The binder covers a surface made mostly of loops on a PASTA domain-containing protein from Streptomyces. Aromatic and aliphatic side chains lie there among lysines, arginines and glutamates.

Target sequence: MPNFVGMGLQSAQDAAQKQGFYVLKSHDASGRARFQAFDRNWQVCSQNLKAGQVVPTDTELDFGAVKLDETCPAHDQKAPSAAGGTMPDFRGKSVKAARQTLDSSTSITVNDATGASRWVLMESNWQVCTQKPAAGAKLHGQPVTLDAVKFEEHCP

Starting design, a minibinder of 77 residues: MKARIERSKEGGRSKYRLKPEKSGDRDTIVFIFKMMIGFDMSLEEIRKMLREFPEAYLEEVIDILKEAGIEVEIVDV

Predicted starting complex, target first:
Amino acid sequence: MPNFVGMGLQSAQDAAQKQGFYVLKSHDASGRARFQAFDRNWQVCSQNLKAGQVVPTDTELDFGAVKLDETCPAHDQKAPSAAGGTMPDFRGKSVKAARQTLDSSTSITVNDATGASRWVLMESNWQVCTQKPAAGAKLHGQPVTLDAVKFEEHCP
Amino acid sequence: MKARIERSKEGGRSKYRLKPEKSGDRDTIVFIFKMMIGFDMSLEEIRKMLREFPEAYLEEVIDILKEAGIEVEIVDV
């Protein structure tokens, strides 16, 4: 298994294909769940298969990546888990990651925490500041409210 | 790709309309929005939103266009 860390995402995928790996995936290593429209705009931070490991080429190879102008996190930032039916702590996580964690039938209201009443559309660009229900609350299908700001902004 | 956002005043409120430079560009922009919006919104709903949207959506519409590398300008009509 080659070391792809530090390569451009497109170059890493091309090199992996030349090595015979045909089950290729990528994800946002920041945990924001951004859509990776152009893989040439991303850089590899992590790979799920250890460099030097001997694996069959039908094994899934998954790259964690961030944009070229970003710094790789020390570890992939994982979405919190709703396992056990309790409300995760979404503070600092993207609104999109929070929605992906909760059951798909959950009613989620997202508010601009600055009070400017901006509408939240690109949820991967907004971080959670506060949540209802609070972290640790038991989930039973109740409505969820998230107050959020852009990642470049500070929570009030 | 280039797009224009037309701003008009209606009863003291601003309304905005996305005008792609080329007719085929609208379908591409609608698809890009589908991929970037964080909740389930149909292609038809997105198309309708982009035909006319209120001030509250403007910043996010611009941000999505810029993220996709689409040059955008706002013009008064």

One part of this surface is the target loop holding Trp119, Val120, Leu121 and Met122, with Trp126 and Lys150 nearby. Another includes target Phe35 and Phe38. All structures and outcomes here come from computing and comparing predicted complexes, and none is measured. Each trial modifies the best design so far, called the reference, which at first is the starting design.

## Trial 1: position 59

In the binder's third helix, Glu59 forms salt bridges with target Arg118 and Lys150. What follows from changing glutamate 59 to serine?

Computed binding goes up, and Ser59 enters the reference. It hydrogen bonds to target Lys150, which suggests that a small polar group serves here without a charge.

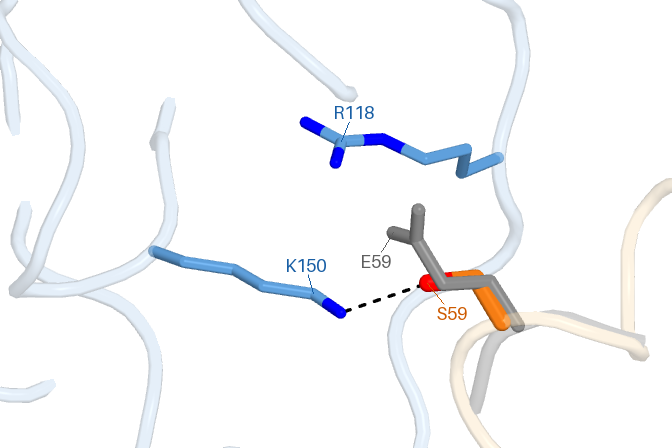
Glutamate 59 to serine, with the old side chain gray, the new one orange, and target Arg118 and Lys150 blue. Each close-up shows one of several predicted models, with close polar atoms joined by dashes; the description keeps to bonds found in a majority of the models.

## Trial 2: position 60

Binder Glu60 hydrogen bonds to target Trp126 and the backbone of Leu121 and Met122, rests against Leu121 and Trp126, and pairs with Lys150. What happens on changing glutamate 60 to isoleucine?

Predicted binding is far weaker, so the reference stands. The binder cannot be placed reliably, perhaps because a nonpolar side chain leaves the target's backbone groups without a partner.

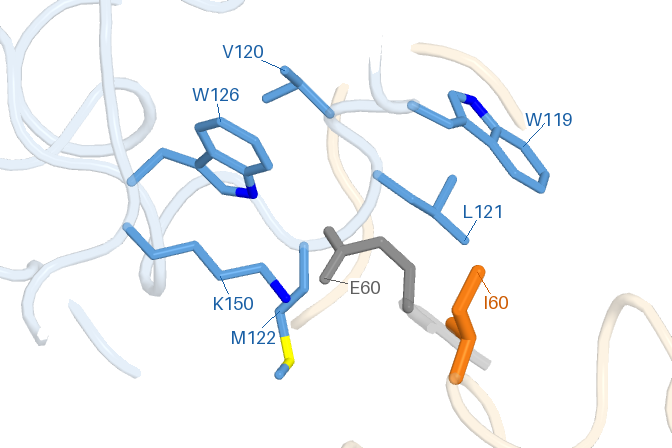
Glutamate 60 to isoleucine, with target Leu121, Met122, Trp126 and Lys150.

## Trial 3: position 36

Met36, in the binder's first helix, lies against target Phe35 and Met122. How does changing methionine 36 to phenylalanine affect the design?

Predicted binding is stronger, and Phe36 is kept. The ring retains both partners and reaches target Ala37. Fuller coverage of this hydrophobic patch probably outweighs losses elsewhere, including a backbone hydrogen bond between binder Gly38 and target Leu121.

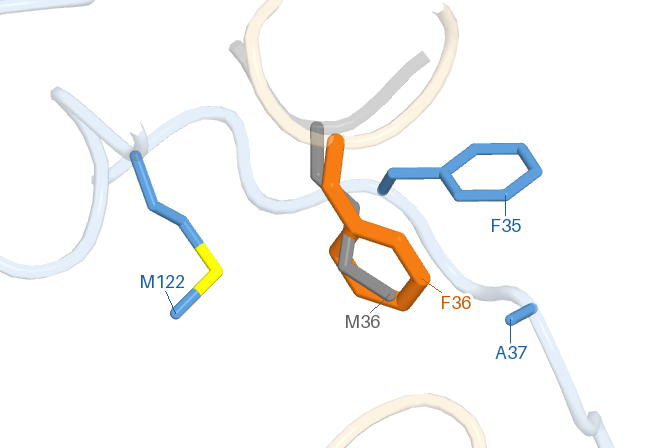
Methionine 36 to phenylalanine, beside target Phe35, Ala37 and Met122.

## Trial 4: positions 57 and 64

In the binder's third helix, Tyr57 touches target Trp119 and Ile64 touches target Met122. What comes of changing tyrosine 57 to phenylalanine and isoleucine 64 to valine?

Computed binding goes down, and neither replacement is kept. Binder Phe57 meets target Trp119 and Leu121, while the valine still reaches Met122. These contacts do not explain the decline or show which replacement causes it.

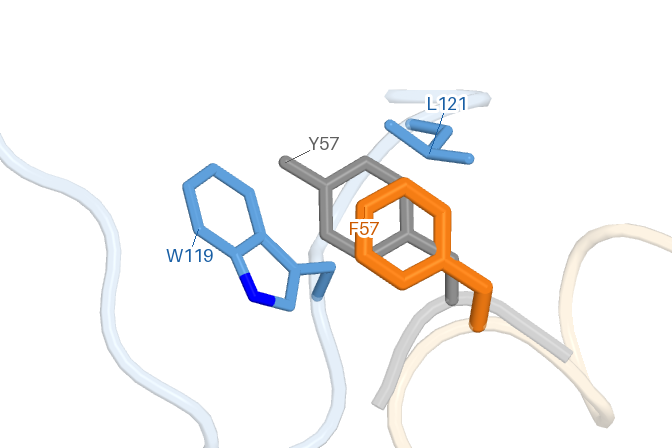
Tyrosine 57 to phenylalanine, with target Trp119 and Leu121.

## Trial 5: position 60

Binder Glu60 still bonds to the target's loop backbone, Trp126 and Lys150. What is the effect of changing glutamate 60 to leucine?

Computed binding falls steeply, and glutamate stays. No dependable arrangement emerges. Leucine branches differently from isoleucine, so their shared inability to hydrogen bond seems a likelier cause than shape.

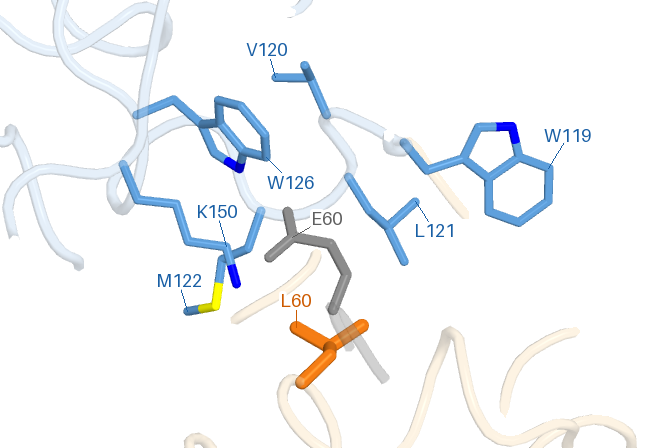
Glutamate 60 to leucine, near target Leu121, Met122, Trp126 and Lys150.

## Trial 6: positions 57 and 60

Binder Tyr57 leans on target Trp119, a helical turn from the glutamate that pairs with target Lys150. What if the replacements are tyrosine 57 to glutamate and glutamate 60 to aspartate?

Predicted binding is much weaker, and both are discarded. Binder Glu57 touches target Trp119 and bonds to its backbone. The aspartate keeps the backbone hydrogen bonds but lacks the salt bridge, and binder Met35 and Phe36 lose target Phe35. The binder may sit differently, though neither replacement can be blamed alone.

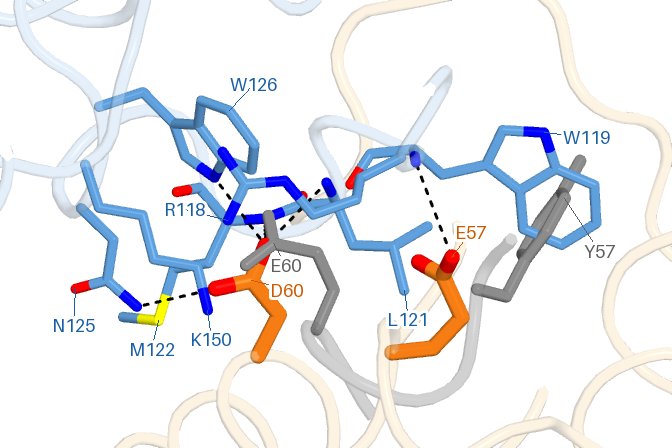
Glutamate 60 to aspartate and tyrosine 57 to glutamate, with target Trp119, Leu121, Met122, Asn125 and Trp126.

## Trial 7: positions 37 and 39

Binder Ile37, in the first helix, touches target Leu121, and binder Phe39, in the following loop, touches target Arg99, Leu121 and Glu123. How does the design respond to changing isoleucine 37 to tyrosine and phenylalanine 39 to arginine?

A large drop in computed binding leaves the reference unchanged. The tyrosine still meets target Leu121, but the arginine finds no lasting partner, and binder Ser59 lets go of target Lys150. Lost ring packing may contribute, although the replacements are not tested separately.

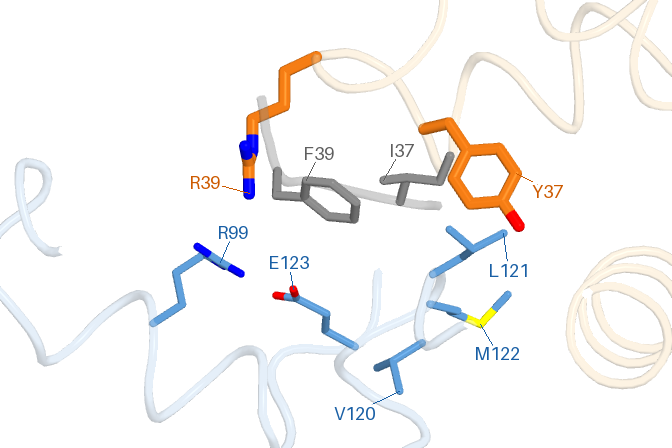
Isoleucine 37 to tyrosine and phenylalanine 39 to arginine, with target Arg99, Leu121 and Glu123.

## Trial 8: positions 40 and 69

In the binder's loops, Asp40 has no consistent target contact and Gly69 only grazes target Phe38. What results from changing aspartate 40 to arginine and glycine 69 to glutamate?

Computed binding rises, and both join the reference. Binder Arg40 forms a salt bridge with target Glu123 and bonds to the backbone of Val120 and Leu121, despite lying against the positive Arg99. Binder Glu69 rests on target Phe38, pairs with the target's own Arg40 and hydrogen bonds to its Asn41. Either new charge pairing could contribute to the gain.

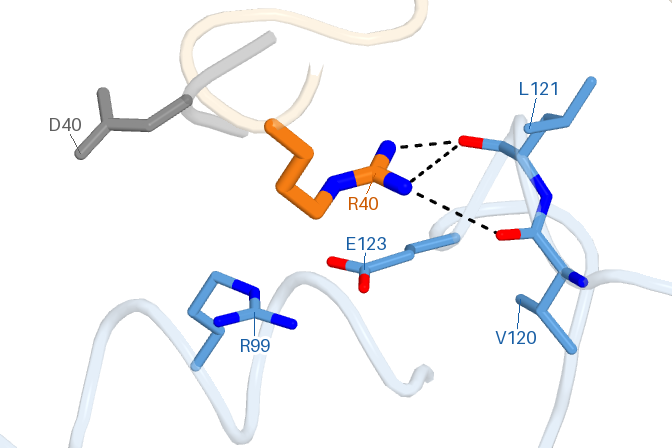
Aspartate 40 to arginine, with target Arg99, Val120, Leu121 and Glu123.

## Trial 9: position 60

Binder Glu60 now touches target Val120 as well as its earlier partners. What does changing glutamate 60 to tyrosine do?

It makes predicted binding far weaker and is dropped. The tyrosine contacts target Trp119 and Leu121 and bonds to the Trp119 backbone, but the binder shifts and its Ala56 loses a backbone hydrogen bond to that tryptophan. The ring is probably too bulky here.

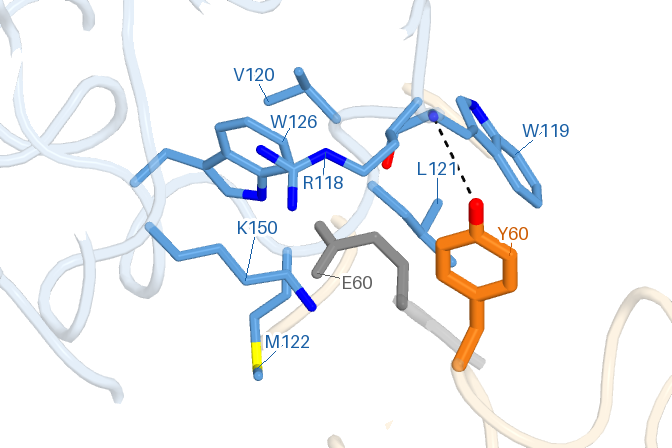
Glutamate 60 to tyrosine, among target Trp119, Leu121, Trp126 and Lys150.

## Trial 10: position 60

Binder Glu60 links the target's loop backbone, Trp126 and Lys150. With the binder's Arg40 and Glu69 now present, how does changing glutamate 60 to isoleucine turn out?

Again computed binding goes down sharply, and the reference holds. This time the isoleucine is seen against target Leu121, with none of glutamate's polar bonds. Hydrophobic contact alone appears insufficient.

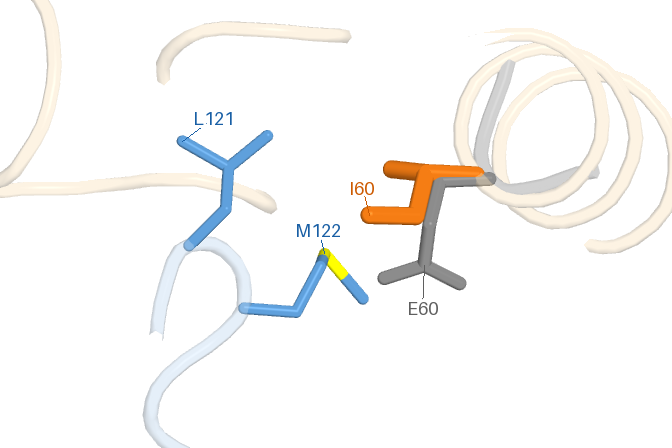
Glutamate 60 to isoleucine, with the old binder laid onto the new pose beside target Leu121 and Met122.

## Trial 11: position 63

Asp63, in the binder's third helix, forms a salt bridge with target Lys150 while sitting near the target's negative Glu152. What happens on changing aspartate 63 to tryptophan?

Predicted binding weakens greatly, so aspartate remains. The tryptophan lies against target Met122 and Asn125, which apparently cannot make up for the lost charge pair.

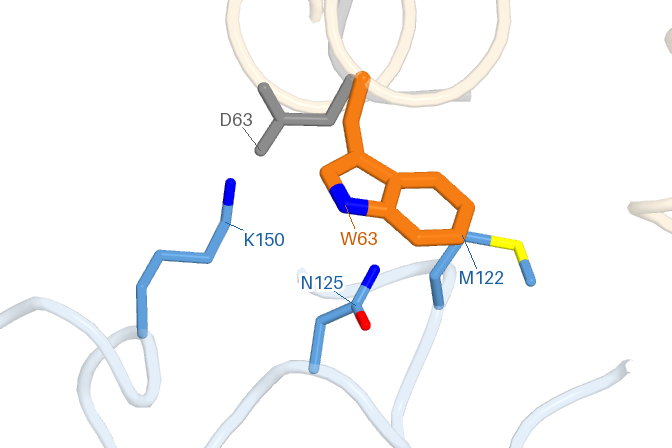
Aspartate 63 to tryptophan, with target Met122, Asn125 and Lys150.

## Trial 12: position 60

Binder Glu60 sits against target Val120, Leu121 and Trp126, its polar bonds intact. How does the current reference take changing glutamate 60 to leucine?

Computed binding is far lower, and the replacement is set aside. The binder's placement is again uncertain, suggesting that its added loop contacts cannot offset a nonpolar residue here.

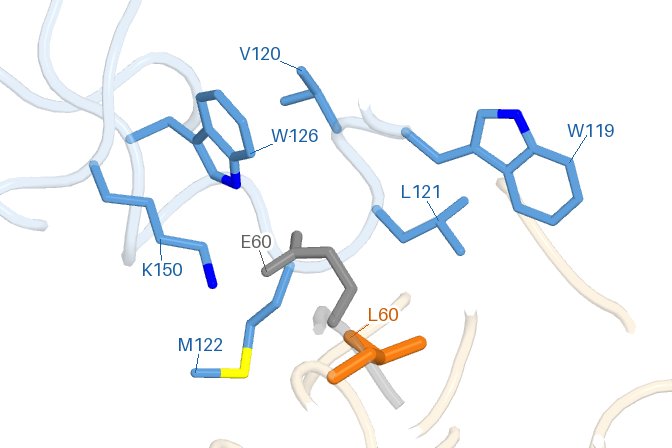
Glutamate 60 to leucine, with target Val120, Leu121, Met122, Trp126 and Lys150.

## Trial 13: position 63

Binder Asp63 remains paired with target Lys150. What about changing aspartate 63 to leucine?

Much weaker predicted binding rules it out. Like tryptophan, leucine touches target Met122 and Asn125 and forms no salt bridge. Since side chains so different in size both fare poorly, the missing carboxylate is the likely reason.

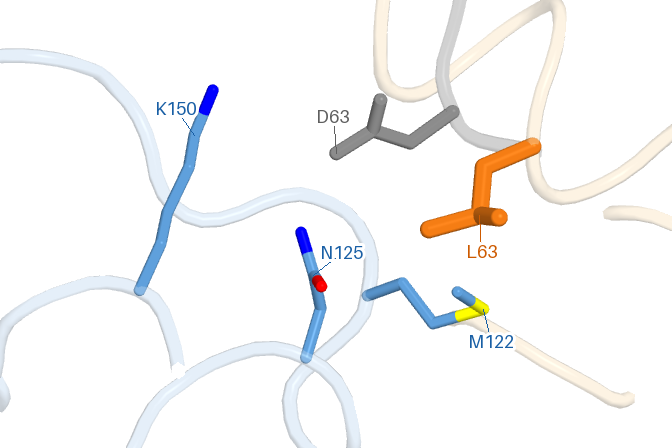
Aspartate 63 to leucine, beside target Met122, Asn125 and Lys150.

## Trial 14: positions 56 and 60

Ala56, in the binder's third helix, bonds backbone to backbone with target Trp119, while binder Glu60 engages target Leu121, Met122, Trp126 and Lys150. What follows from changing alanine 56 to glycine and glutamate 60 to serine?

Predicted binding is stronger, and the pair is carried forward. Glycine keeps the backbone bond, serine hydrogen bonds to the backbone of target Trp119 and touches Leu121, and binder Glu67 gains contact with target Met122. Glutamate is therefore dispensable at position 60, at least alongside glycine. The smaller residues may let the helix settle against the loop while preserving a polar contact, but their separate effects are unknown.

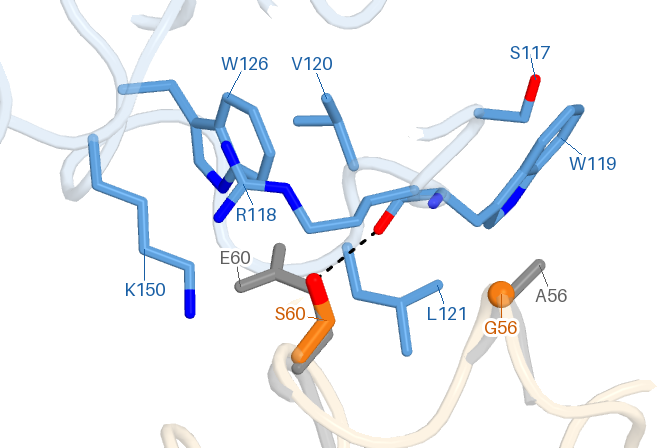
Glutamate 60 to serine and alanine 56 to glycine, with target Trp119, Val120 and Leu121.

## Trial 15: position 36

Binder Phe36 contacts target Phe35 and Met122. What is the effect of changing phenylalanine 36 to histidine?

Computed binding drops a long way, so phenylalanine stays. Histidine retains only target Met122, and binder Glu69 loses target Phe38 and Arg40. A smaller, more polar ring probably suits this hydrophobic patch poorly.

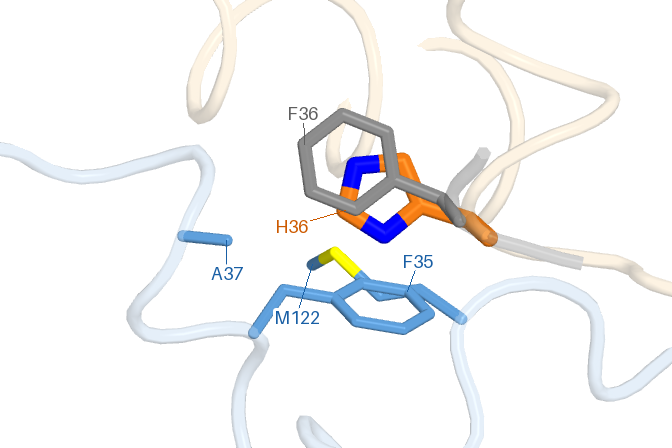
Phenylalanine 36 to histidine, with target Phe35, Ala37 and Met122.

## Trial 16: position 64

Binder Ile64 rests on target Met122. How does the design fare on changing isoleucine 64 to lysine?

Predicted binding becomes far weaker, and lysine is rejected. There is no trustworthy complex to inspect, but burying a charge against methionine would plausibly be costly.

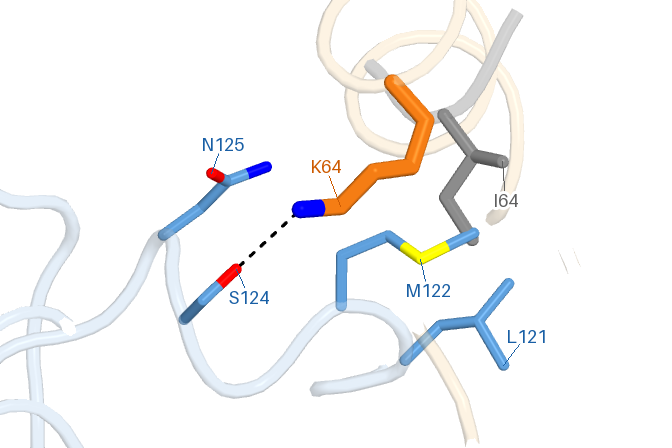
Isoleucine 64 to lysine, near target Leu121, Met122, Ser124 and Asn125.

## Trial 17: position 67

Glu67, in the binder's third helix, pairs with target Lys67 and lies along target Met122. What does changing glutamate 67 to aspartate bring?

It brings a large fall in computed binding, and glutamate is retained. Aspartate keeps the salt bridge but no longer touches target Met122, suggesting that length matters even when charge is preserved.

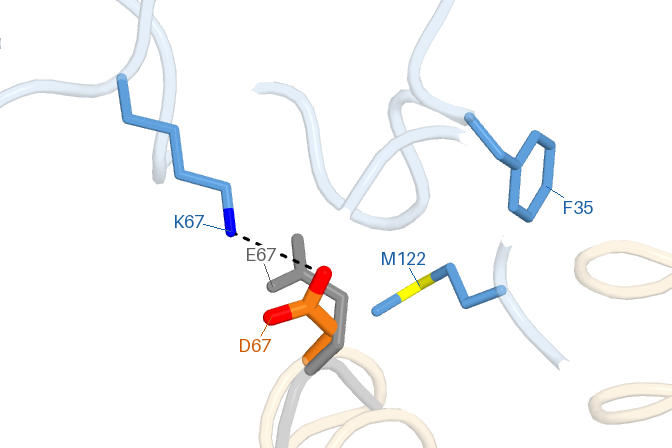
Glutamate 67 to aspartate, with target Phe35, Lys67 and Met122.

## Trial 18: positions 39 and 69

Binder Phe39 now only brushes target Arg99, while binder Glu69 engages target Phe38, Arg40 and Asn41. What comes of changing phenylalanine 39 to leucine and glutamate 69 to arginine?

Computed binding goes down, and neither is adopted. The leucine has no stable partner, and the arginine makes only faint contact with target Asn41. Reversing the charge near target Arg40 is a plausible cause, though the leucine may share responsibility.

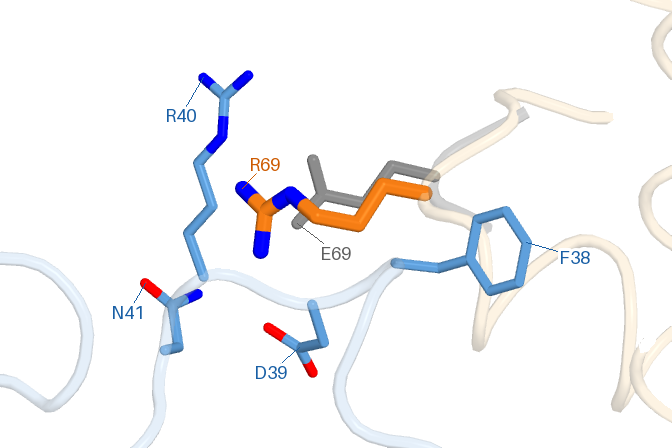
Glutamate 69 to arginine, with target Phe38, Asp39, Arg40 and Asn41.

## The resulting design

The best design overall is the reference set in trial 14: MKARIERSKEGGRSKYRLKPEKSGDRDTIVFIFKMFIGFRMSLEEIRKMLREFPEGYLSSVIDILKEAEIEVEIVDV

It carries Phe36, Arg40, Gly56, Ser59, Ser60 and Glu69. Its interface is modelled with confidence, and its predicted binding is far stronger than the starting design's.

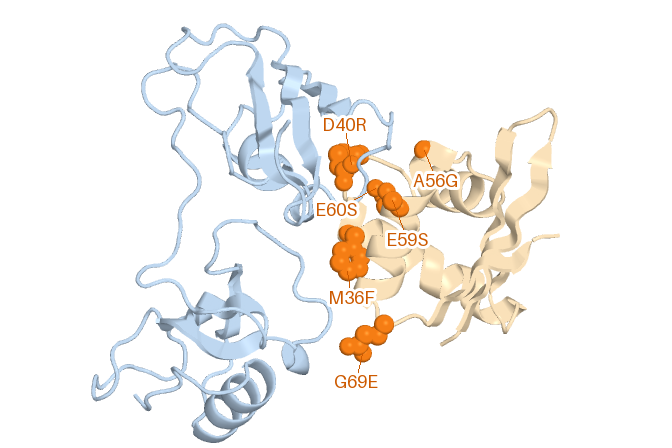
The whole final complex, with the target pale blue, the binder pale orange and the side chains that differ from the start as orange spheres.

The predictions favor hydrophobic cover for the target's exposed nonpolar residues. Binder Phe36 spans target Phe35 and Met122, binder Ile64 adds to the cover of that methionine, and binder Tyr57 lies on target Trp119 and Leu121. Around this core they favor complementary charges: binder Arg40 for target Glu123, Asp63 for target Lys150, the full length of Glu67 for target Lys67, and Glu69 for target Arg40. Where the binder's third helix meets the target loop, they favor small residues, with serine at 59 and the combination of glycine at 56 and serine at 60.

The predictions argue against nonpolar or bulky side chains at binder positions 60 and 63, histidine at 36, lysine at 64 and a shorter acid at 67.